Antibody Fv mutants against an ABM domain-containing protein

Target, ABM domain-containing protein: MPQSTVAIHTTRVLARAGCSGQVEACLSPLIEPTLQMQGCLHFALQQSRNEPLLWHVVGYWQDQASMLAYFESPLMQVYSVLMHSHVVDRLDFQSDCDAAVSGLQKRAG

Starting Fv, numbered sequentially along each chain: VH: EVQLVQSGPELKKPGASVKVSCKASGYTFTNLFMNWVRQAPGQGLEWMGWIIADEGKTTYADDFKGRFVFSLDTSVSTAYLQISSLKAEDTAVYYCERFGDDGNWGQGTLVTVSS VL: DIQVTQSPSSLSASVGDRVTITCITSTDVGYNLNWYQQKPGKVPKLLISGASKLQPGVPSRFSGSGSGTDFTLTISSLQPEDVATYYCLQYRNGIFTFGQGTKVEIK

Here is the predicted structure of the unmutated complex.
Amino acid sequence: MPQSTVAIHTTRVLARAGCSGQVEACLSPLIEPTLQMQGCLHFALQQSRNEPLLWHVVGYWQDQASMLAYFESPLMQVYSVLMHSHVVDRLDFQSDCDAAVSGLQKRAG
Amino acid sequence: EVQLVQSGPELKKPGASVKVSCKASGYTFTNLFMNWVRQAPGQGLEWMGWIIADEGKTTYADDFKGRFVFSLDTSVSTAYLQISSLKAEDTAVYYCERFGDDGNWGQGTLVTVSS
Amino acid sequence: DIQVTQSPSSLSASVGDRVTITCITSTDVGYNLNWYQQKPGKVPKLLISGASKLQPGVPSRFSGSGSGTDFTLTISSLQPEDVATYYCLQYRNGIFTFGQGTKVEIK
């Protein structure tokens, strides 16, 4: 079956207890610059309704090349900052293109 | 192959409601990014907004906030456009369009609003 | 909102002529611009994505260029089957705006 060319990713960020506000503060500035990138159709920070420490960063991109450019951009430094500030228990990158996220998982983990 | 099949033409009176369907086949619904586009008779294309499969999130163009509602039923791979309180100026062809690099359009649904 | 102005609104040209259609956006949209062809009585068809990427099956006489605010669709040698209305679409920040359209006819 033909697949849509729209590329999708989700980054799951599990905050440490008491640190959900700091995770939000670190991730919120990512939204506007990413929305202005080539091919970005939707980009949002979502707090899980039933798990207030769990955050999702969700992106929809025109094509895989646009999504890859995001993952290779300096904007991704926000995740390194998060990990080094010790406010996160878990960081997991997921996309419909495994190659796009494999390097990020290594650096985070 | 991907196909978007829309419901048939509608003839309505002012004040009524209409629900246009857009059924996707040959397509993984989890990656859906669906535009709705209006074309009044003899006029150009007008973007109404979009809906995505992620919890049915929507965005509406300013002129379409209010009476126009997008929705999804993932169990039957169908997107819907509902228009309430129909006005004569709502007479148009309404298209669903799967946005992406390969682009795919439904055949359009004519909605005619006439007293 | 980002405004999109397409010019000319209509044109008439001879078979074999070079045809140029322009699309001006009110703000920088990068390469977030598509071109569509709508033949009379038909649904729109994507010709060019990302300002310049020609879609499969589209004749090579069609090309797109530009970035930022100024974009051009060119038909290098107009053919009878190219009679249509052409639209540009900007999609920066996931907010979409069509140009008004350019109707192309044969003299």

All structures and outcomes here came from computed predictions, not from measurements.

1. With H:F99I/L:Y91R, the binder was predicted to hold the target far less firmly than the starting Fv, the first baseline (H: and L: mark the heavy and light chains; target residues have no prefix). H:F99 had rested against L41, while L:Y91 had touched and hydrogen-bonded to Q62. With both aromatic rings replaced, the Fv could not be placed reliably, and neither change was kept.

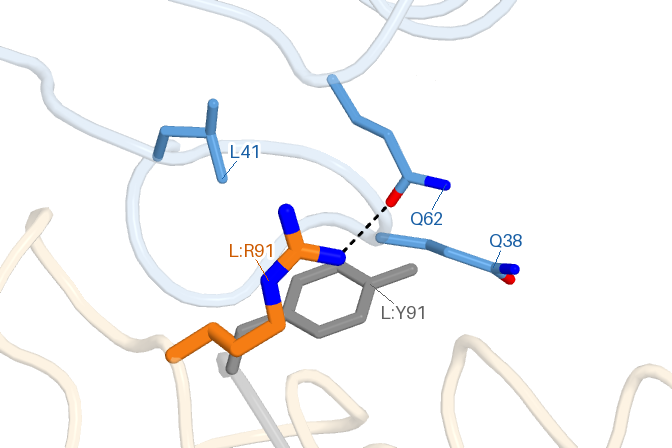
L:Y91R with Q38, L41 and Q62, showing the old side chain in gray, the new one in orange and target residues in blue. The close-ups each come from a single predicted structure, whose polar contacts are dashed; only those that persist from model to model count as bonds in the text.

2. In the H:D101N/L:N93S mutant, predicted recognition of the target was greatly improved over the baseline. H:D101 had contacted T5 but sat near the like-charged D63. Neutral H:N101 hydrogen-bonded to Q62 and D63 and paired backbones with S4, which H:D102 also engaged. L:S93 traded packing against Q36 for contact with L35, including a hydrogen bond to its backbone, while L:Y31 lost its packing against Q38. Relief of repulsion and the new bonds may both have helped. This mutant became the baseline.

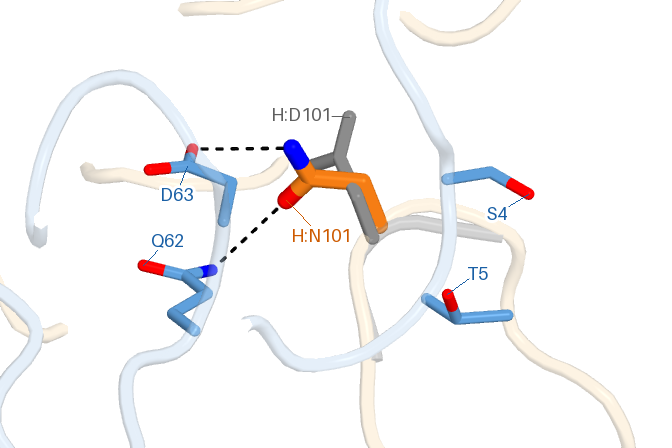
H:D101N with target residues S4, T5, Q62 and D63.

3. According to the prediction, H:D102Y/L:N32D made the binder better at holding the target. H:D102 had hydrogen-bonded to S4, whereas the tyrosine lay against P2, a proline whose ring suits an aromatic partner. L:D32 still touched Q38 and bonded to the G39 backbone, but it and L:Y31 lost their hydrogen bonds to Q38. H:R98 gained a bond to the Q3 backbone, and H:F99 and H:N101 formed backbone bonds with T5, the latter leaving S4. A better fit along the target's N-terminus may have outweighed the losses. Both changes entered the baseline.

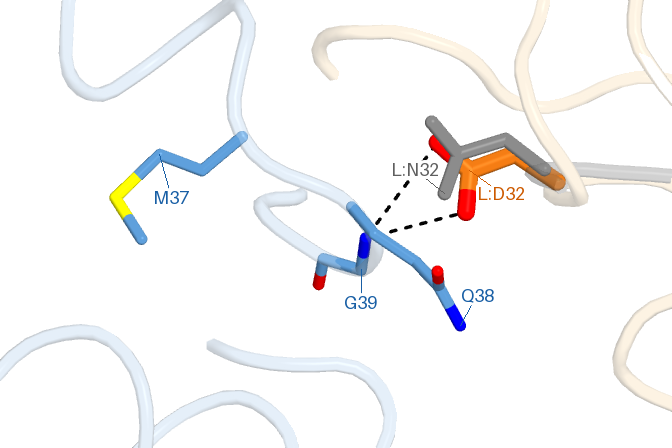
L:N32D with target residues M37, Q38 and G39.

4. The computed annotation for H:I52R/H:N101T/H:G103S was strongly affinity-reducing. H:I52 had lain against H42 and Y60, H:N101 had paired backbones with T5, and H:G103 had only grazed T5. No dependable complex emerged. A long, charged arginine may fit poorly against those two rings, though its effect was not isolated. The baseline was retained.

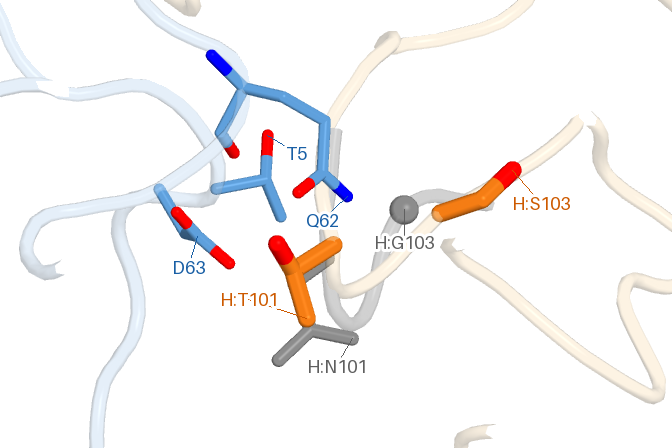
H:N101T/H:G103S laid onto the earlier design's pose, with target residues T5, Q62 and D63.

5. The binder bearing H:D54S/H:N101T was expected to stick to the target much worse than the baseline. H:D54 had hydrogen-bonded to Q46 and met Y60 through packing and a backbone bond. Serine may be too short to reach Q46, and a branched threonine might disturb the backbone pairing of H:N101 with T5. The mutant's placement was too uncertain to check either idea, and it was dropped.

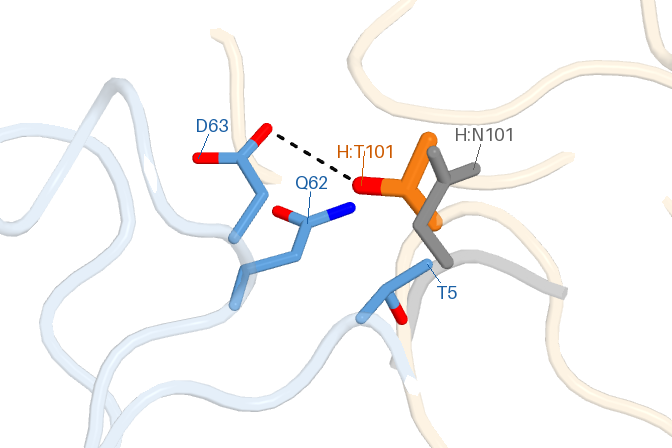
H:N101T with target residues T5, Q62 and D63.

6. With H:F99I/H:N101I/L:Y31K, the modelled binder held the target far less firmly. H:I99 still touched L41 and H:I101 leaned on S4, but both positions lost their backbone bonds to T5. L:K31 only brushed Q38, where the tyrosine had packed. The bond from H:R98 to Q3 and the backbone bond from H:D54 to Y60 also disappeared, although H:Y102 gained contact with Q3. The losses suggested that preserving hydrophobic contact was not enough to seat CDR-H3. The baseline stood.

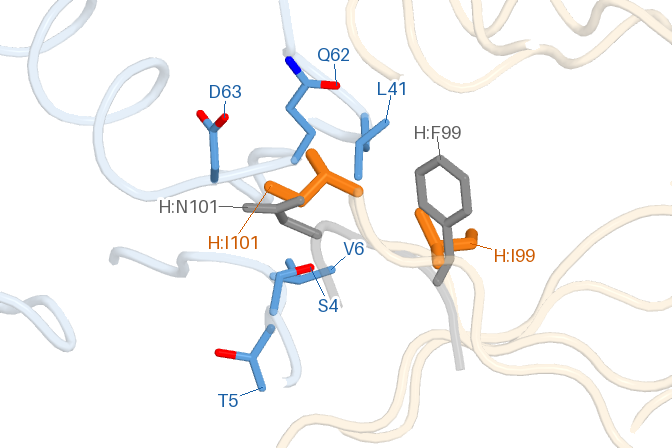
H:F99I/H:N101I with target residues S4, T5, V6, L41, Q62 and D63.

7. In the H:R98M/L:G94V mutant, computed recognition was far poorer than in the baseline. H:R98 had hydrogen-bonded to the Q3 backbone, a role methionine's side chain is ill suited to fill. L:G94 had skimmed C40 and L41, where valine might be crowded. Without a trustworthy model of the complex, both explanations remained guesses. Neither change was carried forward.

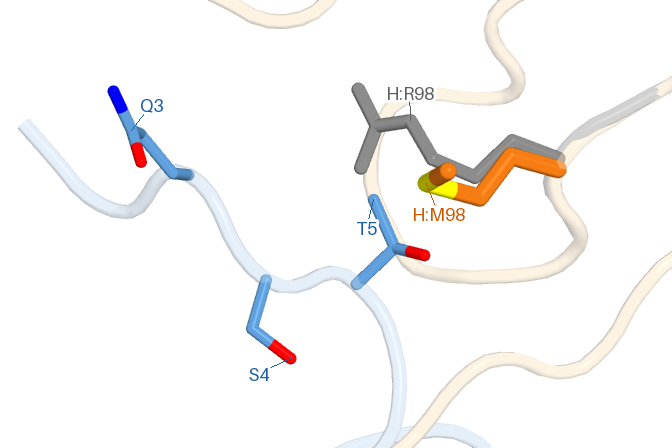
H:R98M laid onto the earlier design's pose, with target residues Q3, S4 and T5.

8. According to the prediction, H:N31I/H:I52V made the binder much worse at holding the target. H:I31 kept the asparagine's contact with I8 and added D96, C97 and D98, while H:Y102 picked up Q3. However, the shorter H:V52 retained Y60 but lost H42. In CDR-H3, H:R98 lost its bond to Q3, and H:F99 and H:N101 lost theirs to T5. The extra packing apparently did not compensate, and the mutant was discarded.

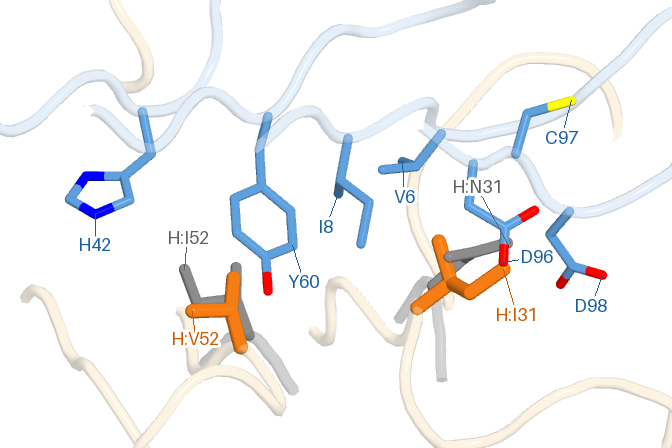
H:N31I/H:I52V with target residues V6, I8, H42, Y60, D96, C97 and D98.

9. The predicted annotation for H:G26Q/H:I52H was strongly affinity-reducing. H:G26 had made a backbone bond to Q3, and H:I52 had offered a nonpolar surface to H42 and Y60. The mutant found no convincing binding position. Losing glycine's flexibility or introducing a polar ring could each have contributed. The baseline was unchanged.

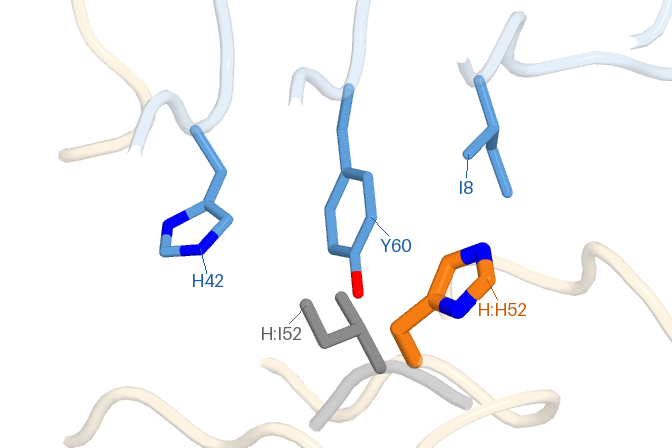
H:I52H with target residues I8, H42 and Y60.

10. The binder bearing H:D54S/H:R98K/L:K53H was predicted to stick far worse than the baseline. H:S54 lost the bonds to Q46 and Y60 and scarcely reached Y60 at all. H:K98 bonded to the backbone of S4 instead of Q3. L:K53 had formed a salt bridge with D63, but the shorter, mostly neutral histidine made no lasting contact. The backbone bonds from H:F99 and H:N101 to T5 also vanished. New packing against S4, T5 and Q62 seemed a poor substitute for these polar contacts, and the changes were dropped.

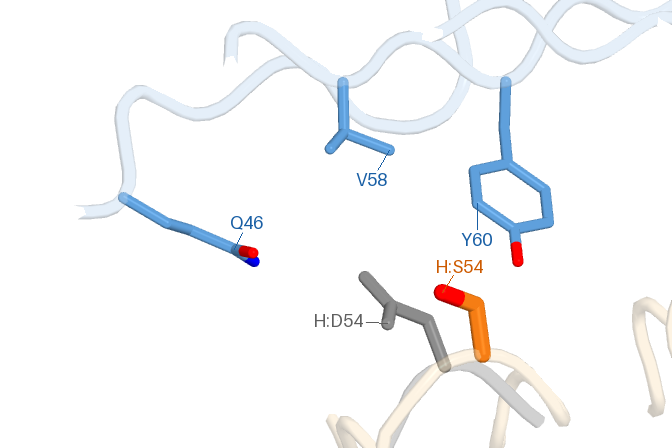
H:D54S with target residues Q46, V58 and Y60.

11. With H:I52H/H:R98L, the binder was computed to hold the target much less firmly. The changes replaced the isoleucine resting on H42 and Y60 and the arginine bonded to Q3, and leucine's side chain cannot form hydrogen bonds. No reliable complex was obtained to show which mattered more. The baseline stayed.

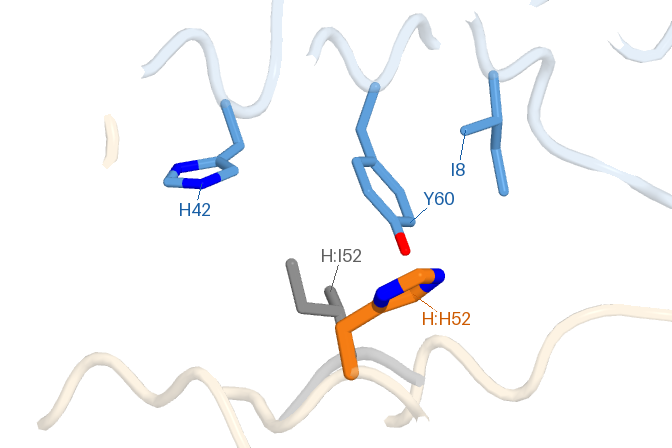
H:I52H laid onto the earlier design's pose, with target residues I8, H42 and Y60.

12. In the H:N31I/H:F99N/L:D32N mutant, predicted recognition fell far below the baseline. H:N31 had contacted I8, H:F99 had met T5 and L41, and L:D32 had met Q38 and G39. The new contacts could not be assigned with confidence. Because L:N32 had been accommodated in earlier designs, the heavy-chain changes seemed the likelier cause. None was kept.

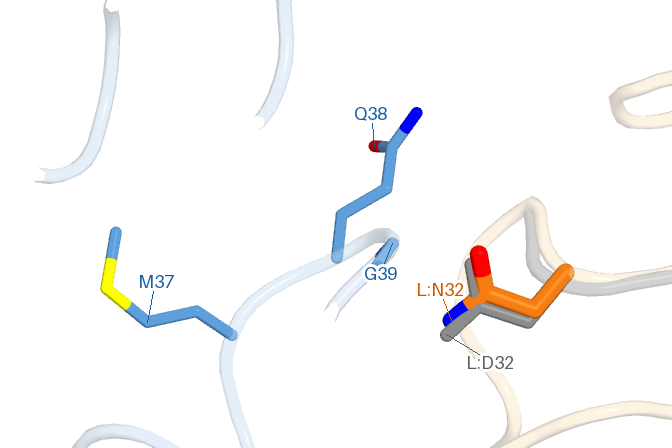
L:D32N laid onto the earlier design's pose, with target residues M37, Q38 and G39.

13. According to the prediction, H:L32M/L:Y91N made the binder far worse at holding the target. H:L32 had made only glancing contact with Y60, while L:Y91 had lain against Q62. The binding geometry became uncertain, as in mutant 1, which also lacked this tyrosine. Its broad ring may matter, although it was never changed alone. The mutant was set aside.

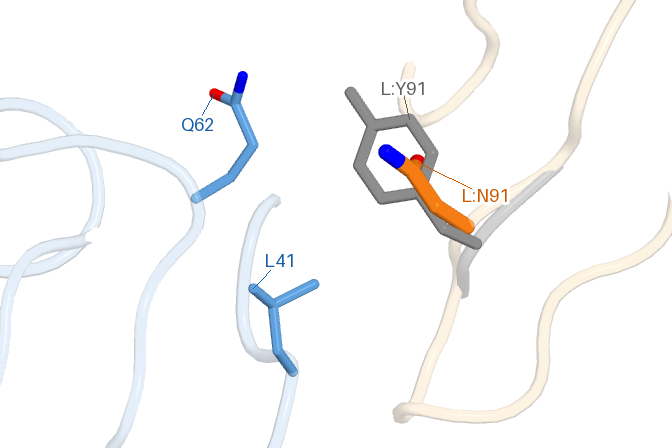
L:Y91N laid onto the earlier design's pose, with target residues L41 and Q62.

14. The computed annotation for H:N101D/L:G30K/L:Y31K was affinity-enhancing. H:D101 kept the backbone pairing with T5 and gained a hydrogen bond to Q62, despite returning a negative charge near D63. L:K30 reached Q38, whereas glycine had made no consistent contact, and L:K31 took over the tyrosine's packing there. L:K53 gained a hydrogen bond to Q62, and L:R92 one to Q36. These additions may have offset the repulsion. The result cautioned against crediting mutant 2 solely to charge removal, or blaming mutant 6 on L:Y31K. All three changes joined the baseline.

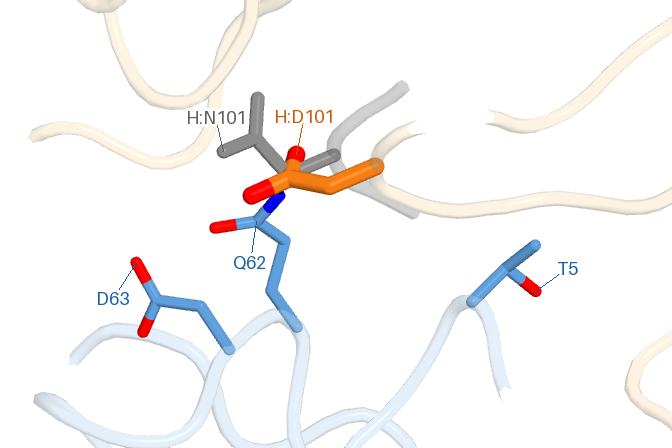
H:N101D with target residues T5, Q62 and D63.

15. The binder bearing H:K57L/H:F99N was expected to stick much worse than the baseline. H:K57 had hardly touched H42, whereas H:F99 had covered L41 and made a backbone bond to T5. The complex could not be modelled confidently. As in mutant 12, a small polar residue may have been a poor partner for L41. Neither change was adopted.

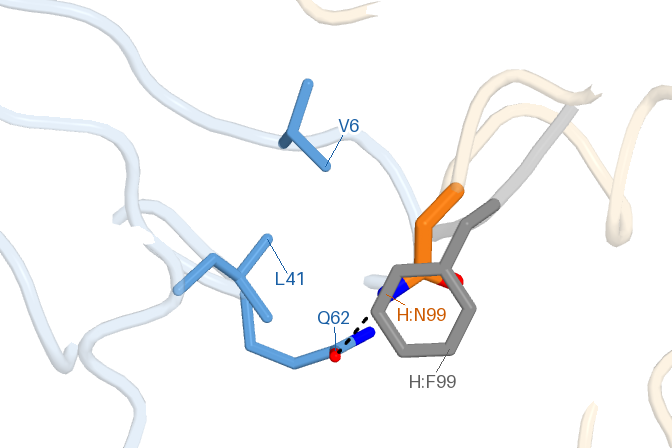
H:F99N with target residues V6, L41 and Q62.

Mutant 14 was the best design overall, with a confidently modelled interface and far better predicted binding than the start. It carried H:D102Y/L:G30K/L:Y31K/L:N32D/L:N93S, with the original H:D101 restored.

Final Fv: VH: EVQLVQSGPELKKPGASVKVSCKASGYTFTNLFMNWVRQAPGQGLEWMGWIIADEGKTTYADDFKGRFVFSLDTSVSTAYLQISSLKAEDTAVYYCERFGDYGNWGQGTLVTVSS VL: DIQVTQSPSSLSASVGDRVTITCITSTDVKKDLNWYQQKPGKVPKLLISGASKLQPGVPSRFSGSGSGTDFTLTISSLQPEDVATYYCLQYRSGIFTFGQGTKVEIK

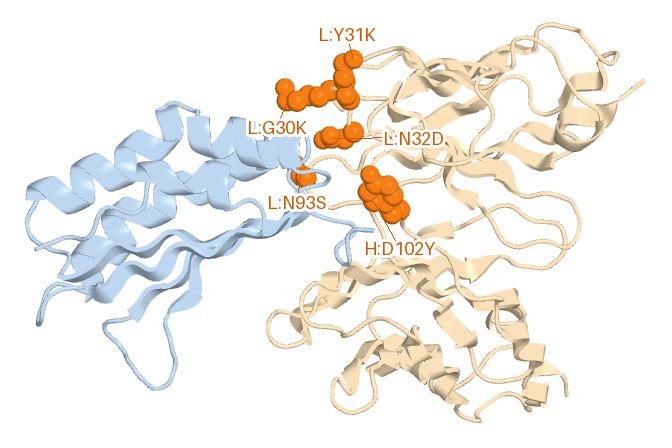
The whole final complex, with the target in pale blue, the binder in pale orange and side chains that differ from the start as orange spheres.

The predictions favored an aromatic and aliphatic core: H:F33 against V6, L41 and Y60, H:W50 against H42, H:I52 against H42 and Y60, H:F99 against L41, and L:Y91 against L41 and Q62. Around it, they favored polar side chains able to reach their partners, with H:D54 at Q46, H:R98 at the Q3 backbone, and a positive L:K53 at Q62 and D63. The best design held the target's N-terminus through CDR-H3 backbone bonds to T5, H:N31 at S4, and an aromatic H:Y102 on M1 and P2. Both H:D101 and H:N101 appeared in improved designs. Along L35 to G39, the favored surface was polar, with long L:K30, L:K31 and L:R92 against the glutamines and short L:D32 and L:S93 bonding to the backbone.

The predictions disfavored mutants that replaced H:I52, H:D54, H:R98, H:F99 or L:Y91, or introduced the branched H:T101 or H:I101. They also disfavored trading the T5 backbone bonds for packing elsewhere. Every mutant combined several changes, so these preferences for individual positions remained inferences.